# Substitutions in a nanobody against a Pseudomonas DUF971 protein

The target is a DUF971 domain-containing protein from Pseudomonas.

Target sequence: MLASTSCTPLKVLTPRLADRLRVFNQCARTLQQMGVRLLRIEPMENSLTIEPAAGFKIVGTQPVTGYQRHPSAGSTRYVVQFQGVTLEWREPISATRPEDWAHSTVH

Starting nanobody, numbered sequentially rather than by an antibody scheme: QLQLVESGGGLVQAGGSMRLSCAASGSFNFIFQGWHRQAPGKQRELVAAIPGGEIIYDDSVKGRFTISRDNTKNTVYLQMNSLKVEDTAVYYCARVSTRGGRLTRYWGQGTQVTVSS

Folding the sequences together gives this model.
């Protein structure tokens, strides 16, 4: 009896899975070439976690889609799609806000 | 439609200073506001930005350039000090809006900055 044959389907490298992993690895390599530090690498989730500064820089300089903003107590999680991969980063709520950087309102 | 208008460019001697301004028409939520530049024969590159987090500067301008924002005028500034000939470029203001749940990038028309030796 082969009841233990409920192998994870992901152990079989189908052409579709192989393609998705190739896209994932390509995106990770692109980010590393851009000097982006990869904090968490989750190929099966098709997800990369990066530093907040890198995430916002990518939003401002690269073609991205699928923008999501998920606020919570103490931080905000951001999600975009970049080169077919989910990029996410988490910005802690801090004193360094855009209004804190405005040029002096007193002249 | 959001429009970005740059001003403040021109000719300046090396070692001099110049301030660029980028005014926006309309009230939008921006996740990214910053400056790019493009020198002749080169690709457009990020100079400085005010994102939703820490201010970003290209390494070549750190300590010389300062980005700031005046919310009451909906204007972003780039103060450029200790200018060098290699800073010569067309400078573009860029902002990324999250209006309507979509990322939309807006560019200014560009302003020439020329640094003479």
């Amino acid at each position: 009896m082969l009841a233990s044959t409920s192998c994870t389907p992901l152990k079989v490298l189908t052409p579709r899975l192989a393609d998705r992993l190739r896209v994932f690895n390509q995106c990770a390599r692109t980010l590393q070439q851009m000097g982006v530090r990869l904090l968490r690498i989750e190929p099966m989730e098709n997800s990369l976690t990066i530093e907040p500064a890198a995430g916002f820089k990518i939003v401002g300089t690269q073609p991205v889609t699928g923008y999501q903003r998920h606020p919570s107590a103490g931080s905000t999680r951001y999600v975009v799609q970049f080169q077919g991969v989910t990029l996410e980063w988490r910005e802690p709520i801090s004193a360094t806000r855009p209004e804190d950087w405005a040029h002096s309102t007193v002249h | 439609q959001l429009q970005l208008v740059e001003s403040g460019g021109g000719l300046v001697q090396a070692g001099g200073s110049m301030r660029l301004s980028c005014a926006a028409s309309g009230s939008f939520n921006f996740i990214f506001q910053g400056w790019h530049r493009q020198a002749p024969g080169k690709q457009r590159e990020l100079v400085a930005a005010i994102p939703g987090g820490e201010i970003i500067y290209d390494d070549s301008v750190k300590g010389r350039f300062t980005i700031s924002r005046d919310n009451t005028k909906n204007t972003v500034y780039l103060q450029m000090n200790s200018l060098k000939v290699e800073d010569t470029a067309v400078y573009y203001c860029a902002r990324v809006s999250t209006r309507g749940g979509r990322l939309t990038r807006y560019w200014g028309q560009g302003t020439q900055v020329t640094v003479s030796s």

Every structure and every effect on binding here is a computational prediction, not a measurement.

## 1. T98A

Does the T98A candidate enhance binding to the target? No, predicted binding is about the same. Binder T98, in CDR3, rests against target Y67, and alanine keeps that contact although the pose shifts. The threonine hydroxyl therefore seems dispensable. The starting design remains the parent sequence.

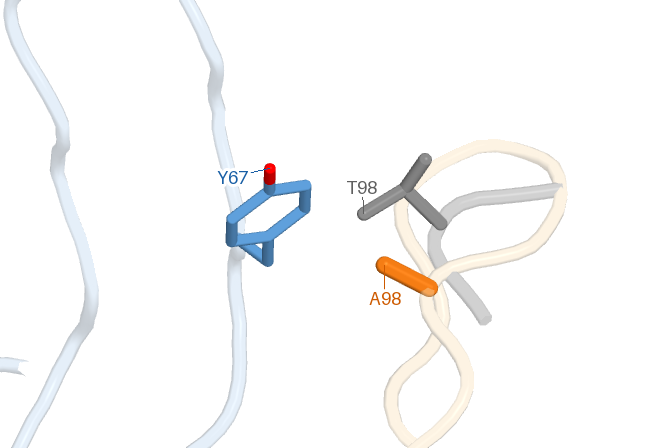
T98A beside target Y67, with the old side chain in gray, the new one in orange and the target in blue. These views use one predicted model apiece and draw its polar contacts as dashes; the text goes by what most predictions agree on, which may be fewer bonds.

## 2. I31V

Does I31V leave affinity intact? No, predicted affinity drops. Binder I31, in CDR1, sits among target F56, V59, Y67 and Y78. With valine, the complex cannot be modelled reliably. Valine is one carbon shorter and may not reach far enough into this hydrophobic cluster, so I31 stays.

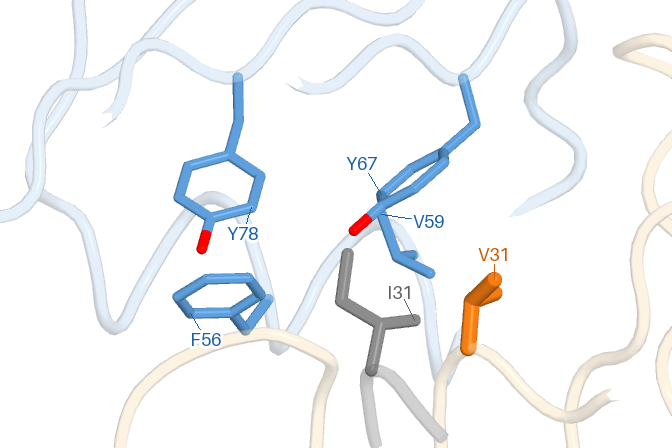
I31V with target F56, V59, Y67 and Y78.

## 3. I31P

Does I31P improve complementarity at the interface? No, computed binding worsens, and no dependable pose emerges. Proline restricts the backbone and probably cannot match isoleucine's reach toward target F56, V59, Y67 and Y78. Like valine, it may underfill the site, and it is discarded.

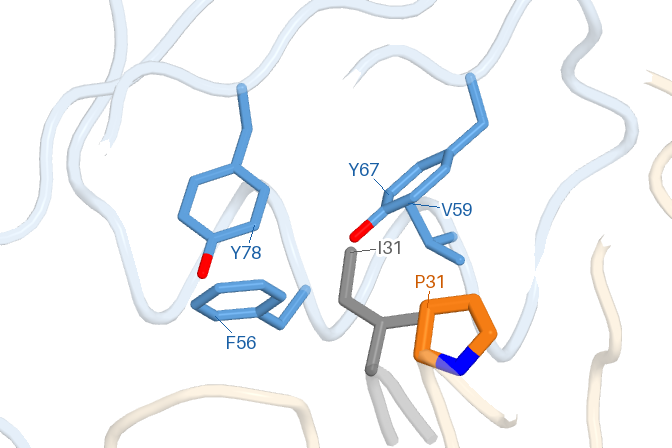
I31P with target F56, V59, Y67 and Y78.

## 4. I55Y

Does I55Y enhance binding? No, modelled binding is essentially unaltered. Neither residue at this CDR2 position holds a consistent contact with the target, which may explain why the larger ring is tolerated. The pose moves and binder N29 meets target H103, but without a net benefit, so the parent sequence stands.

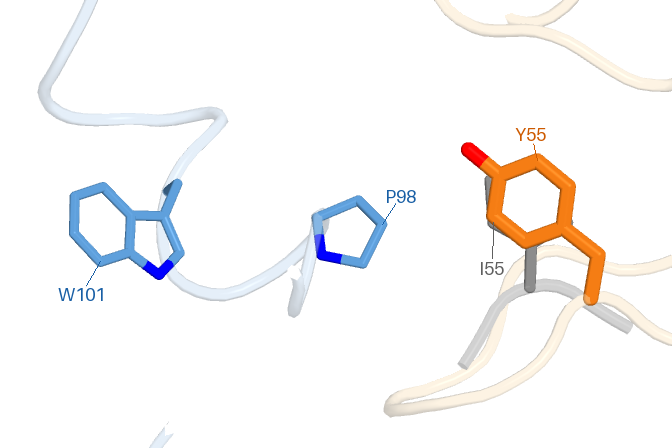
I55Y with target P98 and W101.

## 5. V96M

Does V96M preserve affinity? No, affinity is predicted to fall. Binder V96, in CDR3, makes a compact hydrophobic contact with target V59, whereas the methionine candidate has no trustworthy placement. The longer side chain may crowd the target helix. V96 is retained.

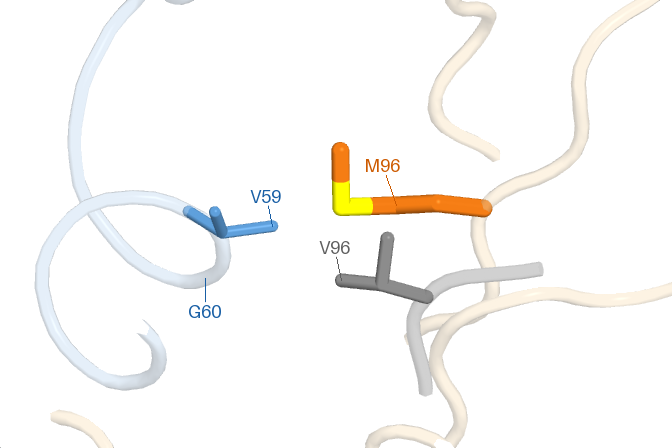
V96M with target V59 and G60.

## 6. L103W

Does L103W improve the fit to the target? No, predicted binding becomes far worse. Binder L103, in CDR3, lies against target V59 and Y67, and tryptophan leaves the pose uncertain. Its broad, rigid ring system is probably too bulky for a space that suits leucine, so it is dropped.

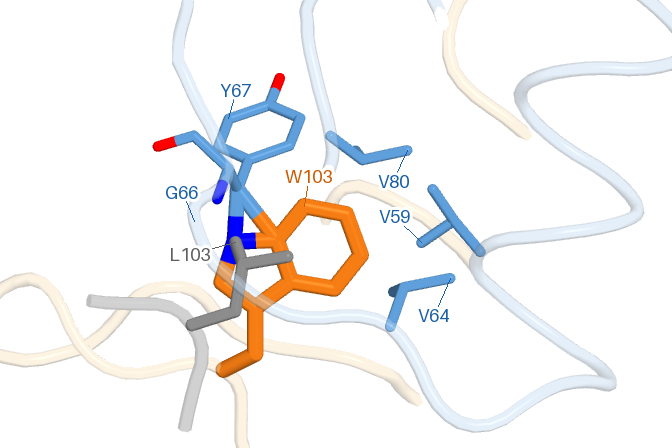
L103W with target V59, V64, G66, Y67 and V80.

## 7. G52A

Does G52A enhance binding? Yes, it enhances predicted binding. Binder G52, in CDR2, only grazes target F56 and E91, while alanine settles against F56. The added methyl group plausibly fills a small gap beside the aromatic ring and may also steady the loop. G52A joins the parent sequence.

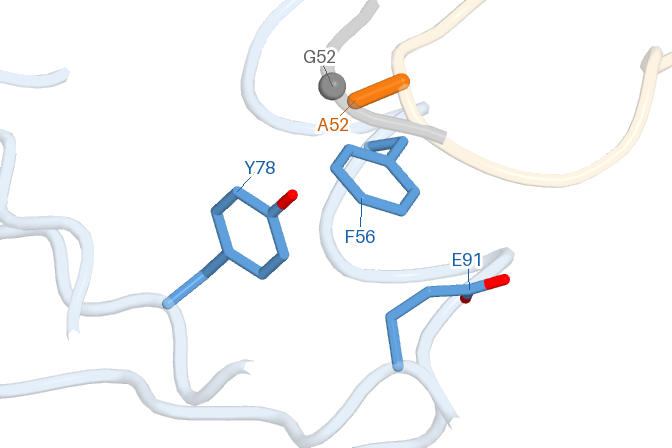
G52A with target F56, Y78 and E91.

## 8. G101Y

Does G101Y leave affinity unchanged? No, predicted affinity actually increases. Binder G101, in CDR3, scarcely reaches target Y67. Tyrosine lies against target G66, and its backbone forms a hydrogen bond with the backbone of target Y67.

Relative to the parent sequence, binder L103 also gains contact with target V59 and T65, while binder R69 comes near the similarly charged target R97. Closer pairing with the target loop seems to outweigh any repulsion. G101Y is carried forward alongside G52A.

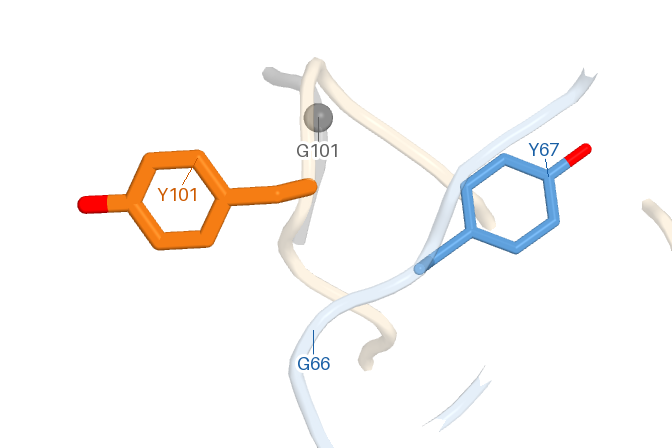
G101Y with target G66 and Y67.

## 9. T98I

Does T98I improve complementarity? No, computed binding worsens sharply. Isoleucine still touches target Y67, but the pose shifts: binder I31 loses target F56 and Y78, and binder F32 also loses F56. Since the smaller alanine is tolerated here, the extra bulk may lever CDR1 away from the aromatic cluster. T98 stays.

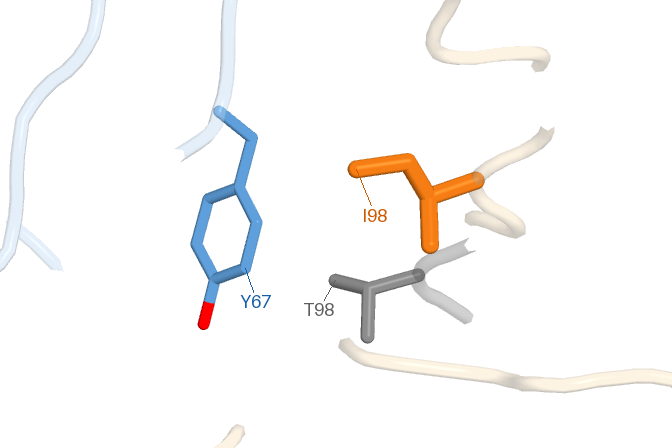
T98I with target Y67.

## 10. A52L

Does A52L enhance binding? No, it greatly reduces predicted binding. Leucine keeps the contact with target F56 and reaches target W101, and in the altered pose binder V96 meets target G60. However, binder I31 separates from target F56 and Y78, and binder F32 from F56. Position 52 appears to have room for a methyl group, whereas leucine displaces neighboring contacts. A52 is retained.

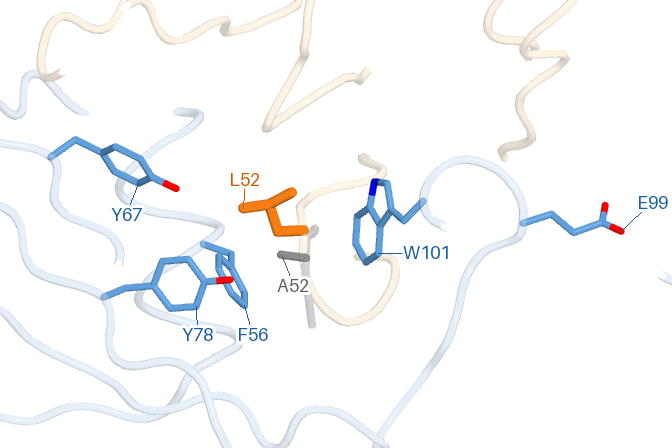
A52L with target F56, Y67, Y78, E99 and W101.

## 11. T98V

Does T98V leave affinity intact? No, modelled affinity drops. Contact with target Y67 persists, but binder L103 loses target V64 and T65. The like charges of binder R69 and target R97 also move apart, evidently without compensating.

Valine is about the size of threonine, so bulk alone is not the explanation, and the alanine result argues against an essential hydroxyl. One reading is that branched, wholly nonpolar side chains sit poorly here, isoleucine more so than valine. The parent sequence keeps T98.

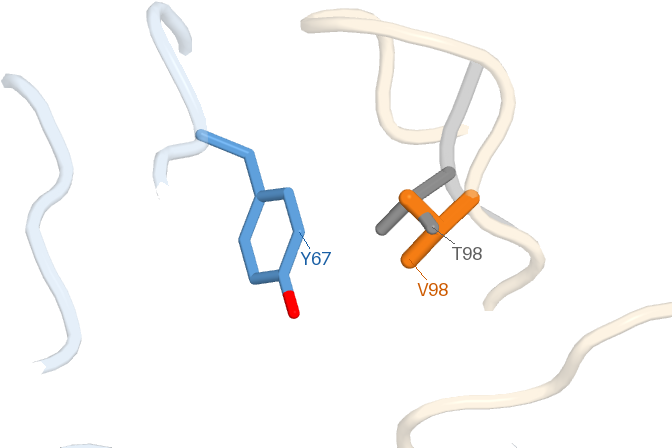
T98V with target Y67.

## 12. P51W

Does P51W improve the fit at the interface? No, predicted binding is much worse. Binder P51, in CDR2, rests on target F56, and the tryptophan candidate cannot be placed with confidence. A large ring system probably overcrowds this closely packed region, so the substitution is set aside.

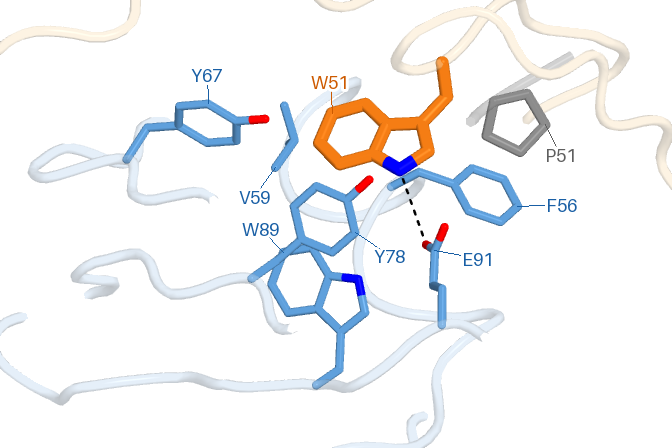
P51W with target F56, V59, Y67, Y78, W89 and E91.

## 13. R105K

Does R105K enhance binding? No, computed binding is about the same. Binder R105, in CDR3, hydrogen-bonds to the backbone of target V59, G60 and Q62 and touches T61. In a shifted pose, lysine keeps only the bonds to V59 and Q62, and binder R69 no longer lies near target R97. Either long, positive side chain seems able to serve as a donor at the end of this helix. With no gain, R105 stays.

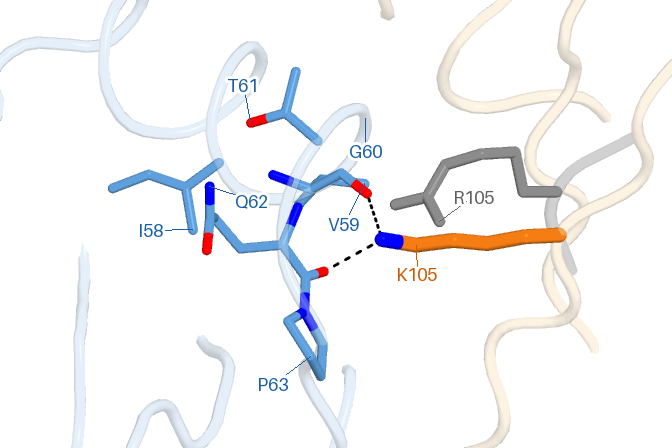
R105K with target I58, V59, G60, T61, Q62 and P63.

## 14. F32I

Does F32I preserve affinity? No, predicted affinity falls steeply. Binder F32, in CDR1, covers target F56 and G60, while isoleucine yields no reliable complex. Glycine leaves an open patch on a helix, and a flat ring probably covers it better than a branched chain does. F32 is kept.

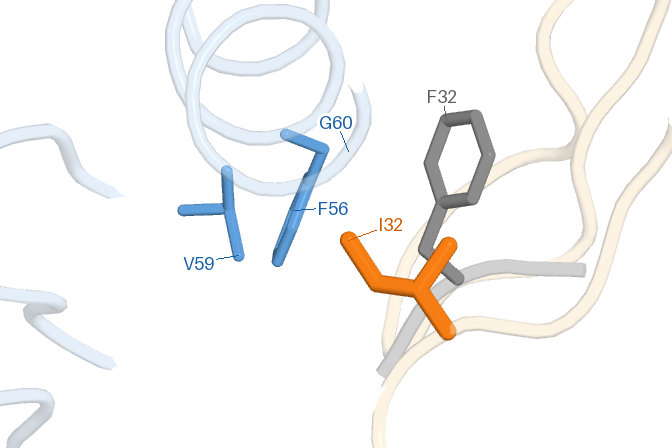
F32I with target F56, V59 and G60.

## 15. L103N

Does L103N improve complementarity? No, modelled binding is far worse. In the parent sequence, binder L103 nestles among target V59, V64, T65 and Y67. With asparagine, the pose is unresolved. A polar amide is probably costly to bury against this largely nonpolar patch. Taken with L103W, this suggests that both size and hydrophobicity matter, and L103 stays.

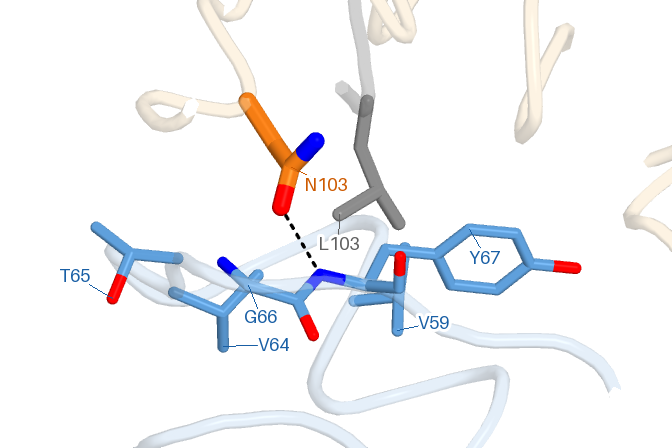
L103N with target V59, V64, T65, G66 and Y67.

## 16. G100E

Does G100E enhance binding? No, it strongly reduces predicted binding. Binder G100, in CDR3, only brushes target Y67, and glutamate finds no lasting partner. The pose shifts, and binder Y101 loses both its contact with target G66 and its backbone bond to target Y67. Binder R69 also moves away from target R97. Glycine may permit the loop shape that positions its neighbor, and it is retained.

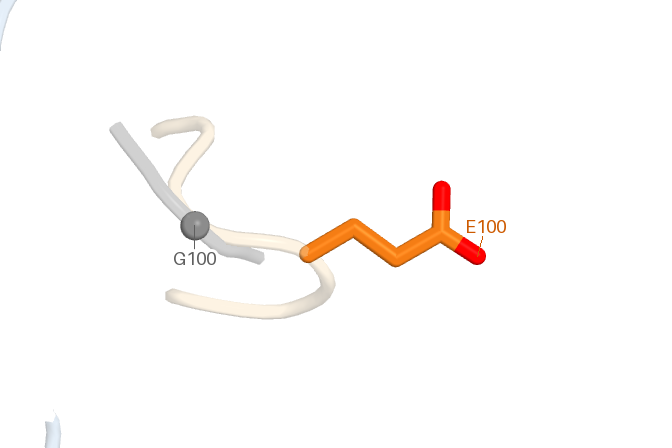
G100E, with the old binder laid onto the new pose and no target residue close enough to be drawn.

## 17. P51A

Does P51A leave affinity unchanged? No, predicted affinity rises. Alanine touches target F56 just as proline does, and the changes appear elsewhere. Binder E54 now rests against target P52, A53 and F56, and binder R69 is no longer near the like charge of target R97.

Removing proline's constraint without adding tryptophan's bulk may let CDR2 settle onto the helix. Charge relief could help, but it also occurs in candidates that fare worse. P51A is carried forward.

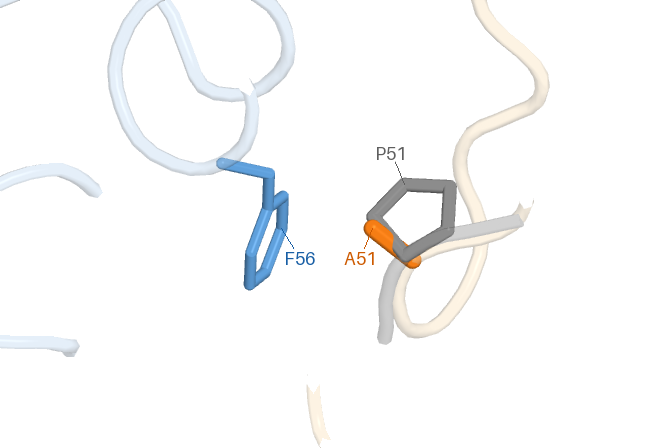
P51A beside target F56, with the old binder laid onto the new pose.

## The resulting design

The best design overall is P51A+G52A+G101Y. Its interface is modelled with confidence, and its predicted binding is far better than that of the starting nanobody.

Final sequence: QLQLVESGGGLVQAGGSMRLSCAASGSFNFIFQGWHRQAPGKQRELVAAIAAGEIIYDDSVKGRFTISRDNTKNTVYLQMNSLKVEDTAVYYCARVSTRGYRLTRYWGQGTQVTVSS

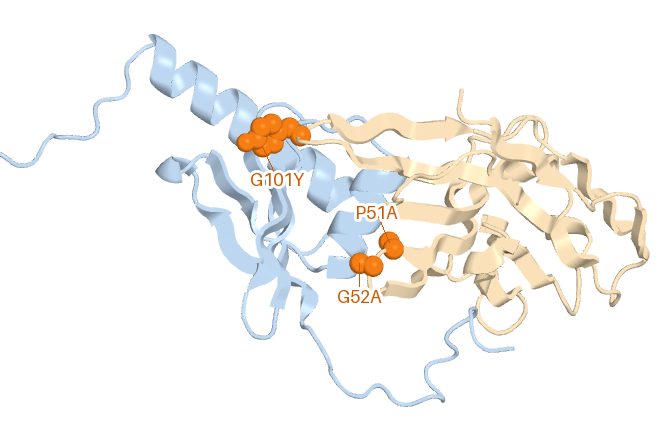
The whole final complex, with the target in pale blue, the binder in pale orange and the side chains of P51A+G52A+G101Y as orange spheres.

## What this target wants from a binder

The predictions favor closely fitted hydrophobic packing on target F56, V59, Y67 and Y78. On the binder, that means isoleucine at 31, an aromatic phenylalanine at 32, compact valine at 96 and leucine at 103. Small alanines at binder positions 51 and 52 suit the space beside target F56. Binder L46 and I56 add packing around target K57, although no candidate tests them.

The favored polar contacts largely involve backbone atoms. Binder Y101 pairs with the backbone of target Y67, probably helped by glycine at binder position 100. A long, positive donor at binder position 105, either arginine or lysine, engages the backbone of target V59 and Q62. The backbone of binder G53, also untested, bonds to target E91 and R97.

The predictions disfavor added bulk at binder positions 51, 52, 96 and 103, valine or proline at 31, isoleucine at 32, valine or isoleucine at 98, glutamate at 100 and a polar amide at 103. New contacts appear to help when they leave both the packing around target F56 and the pairing with target Y67 in place.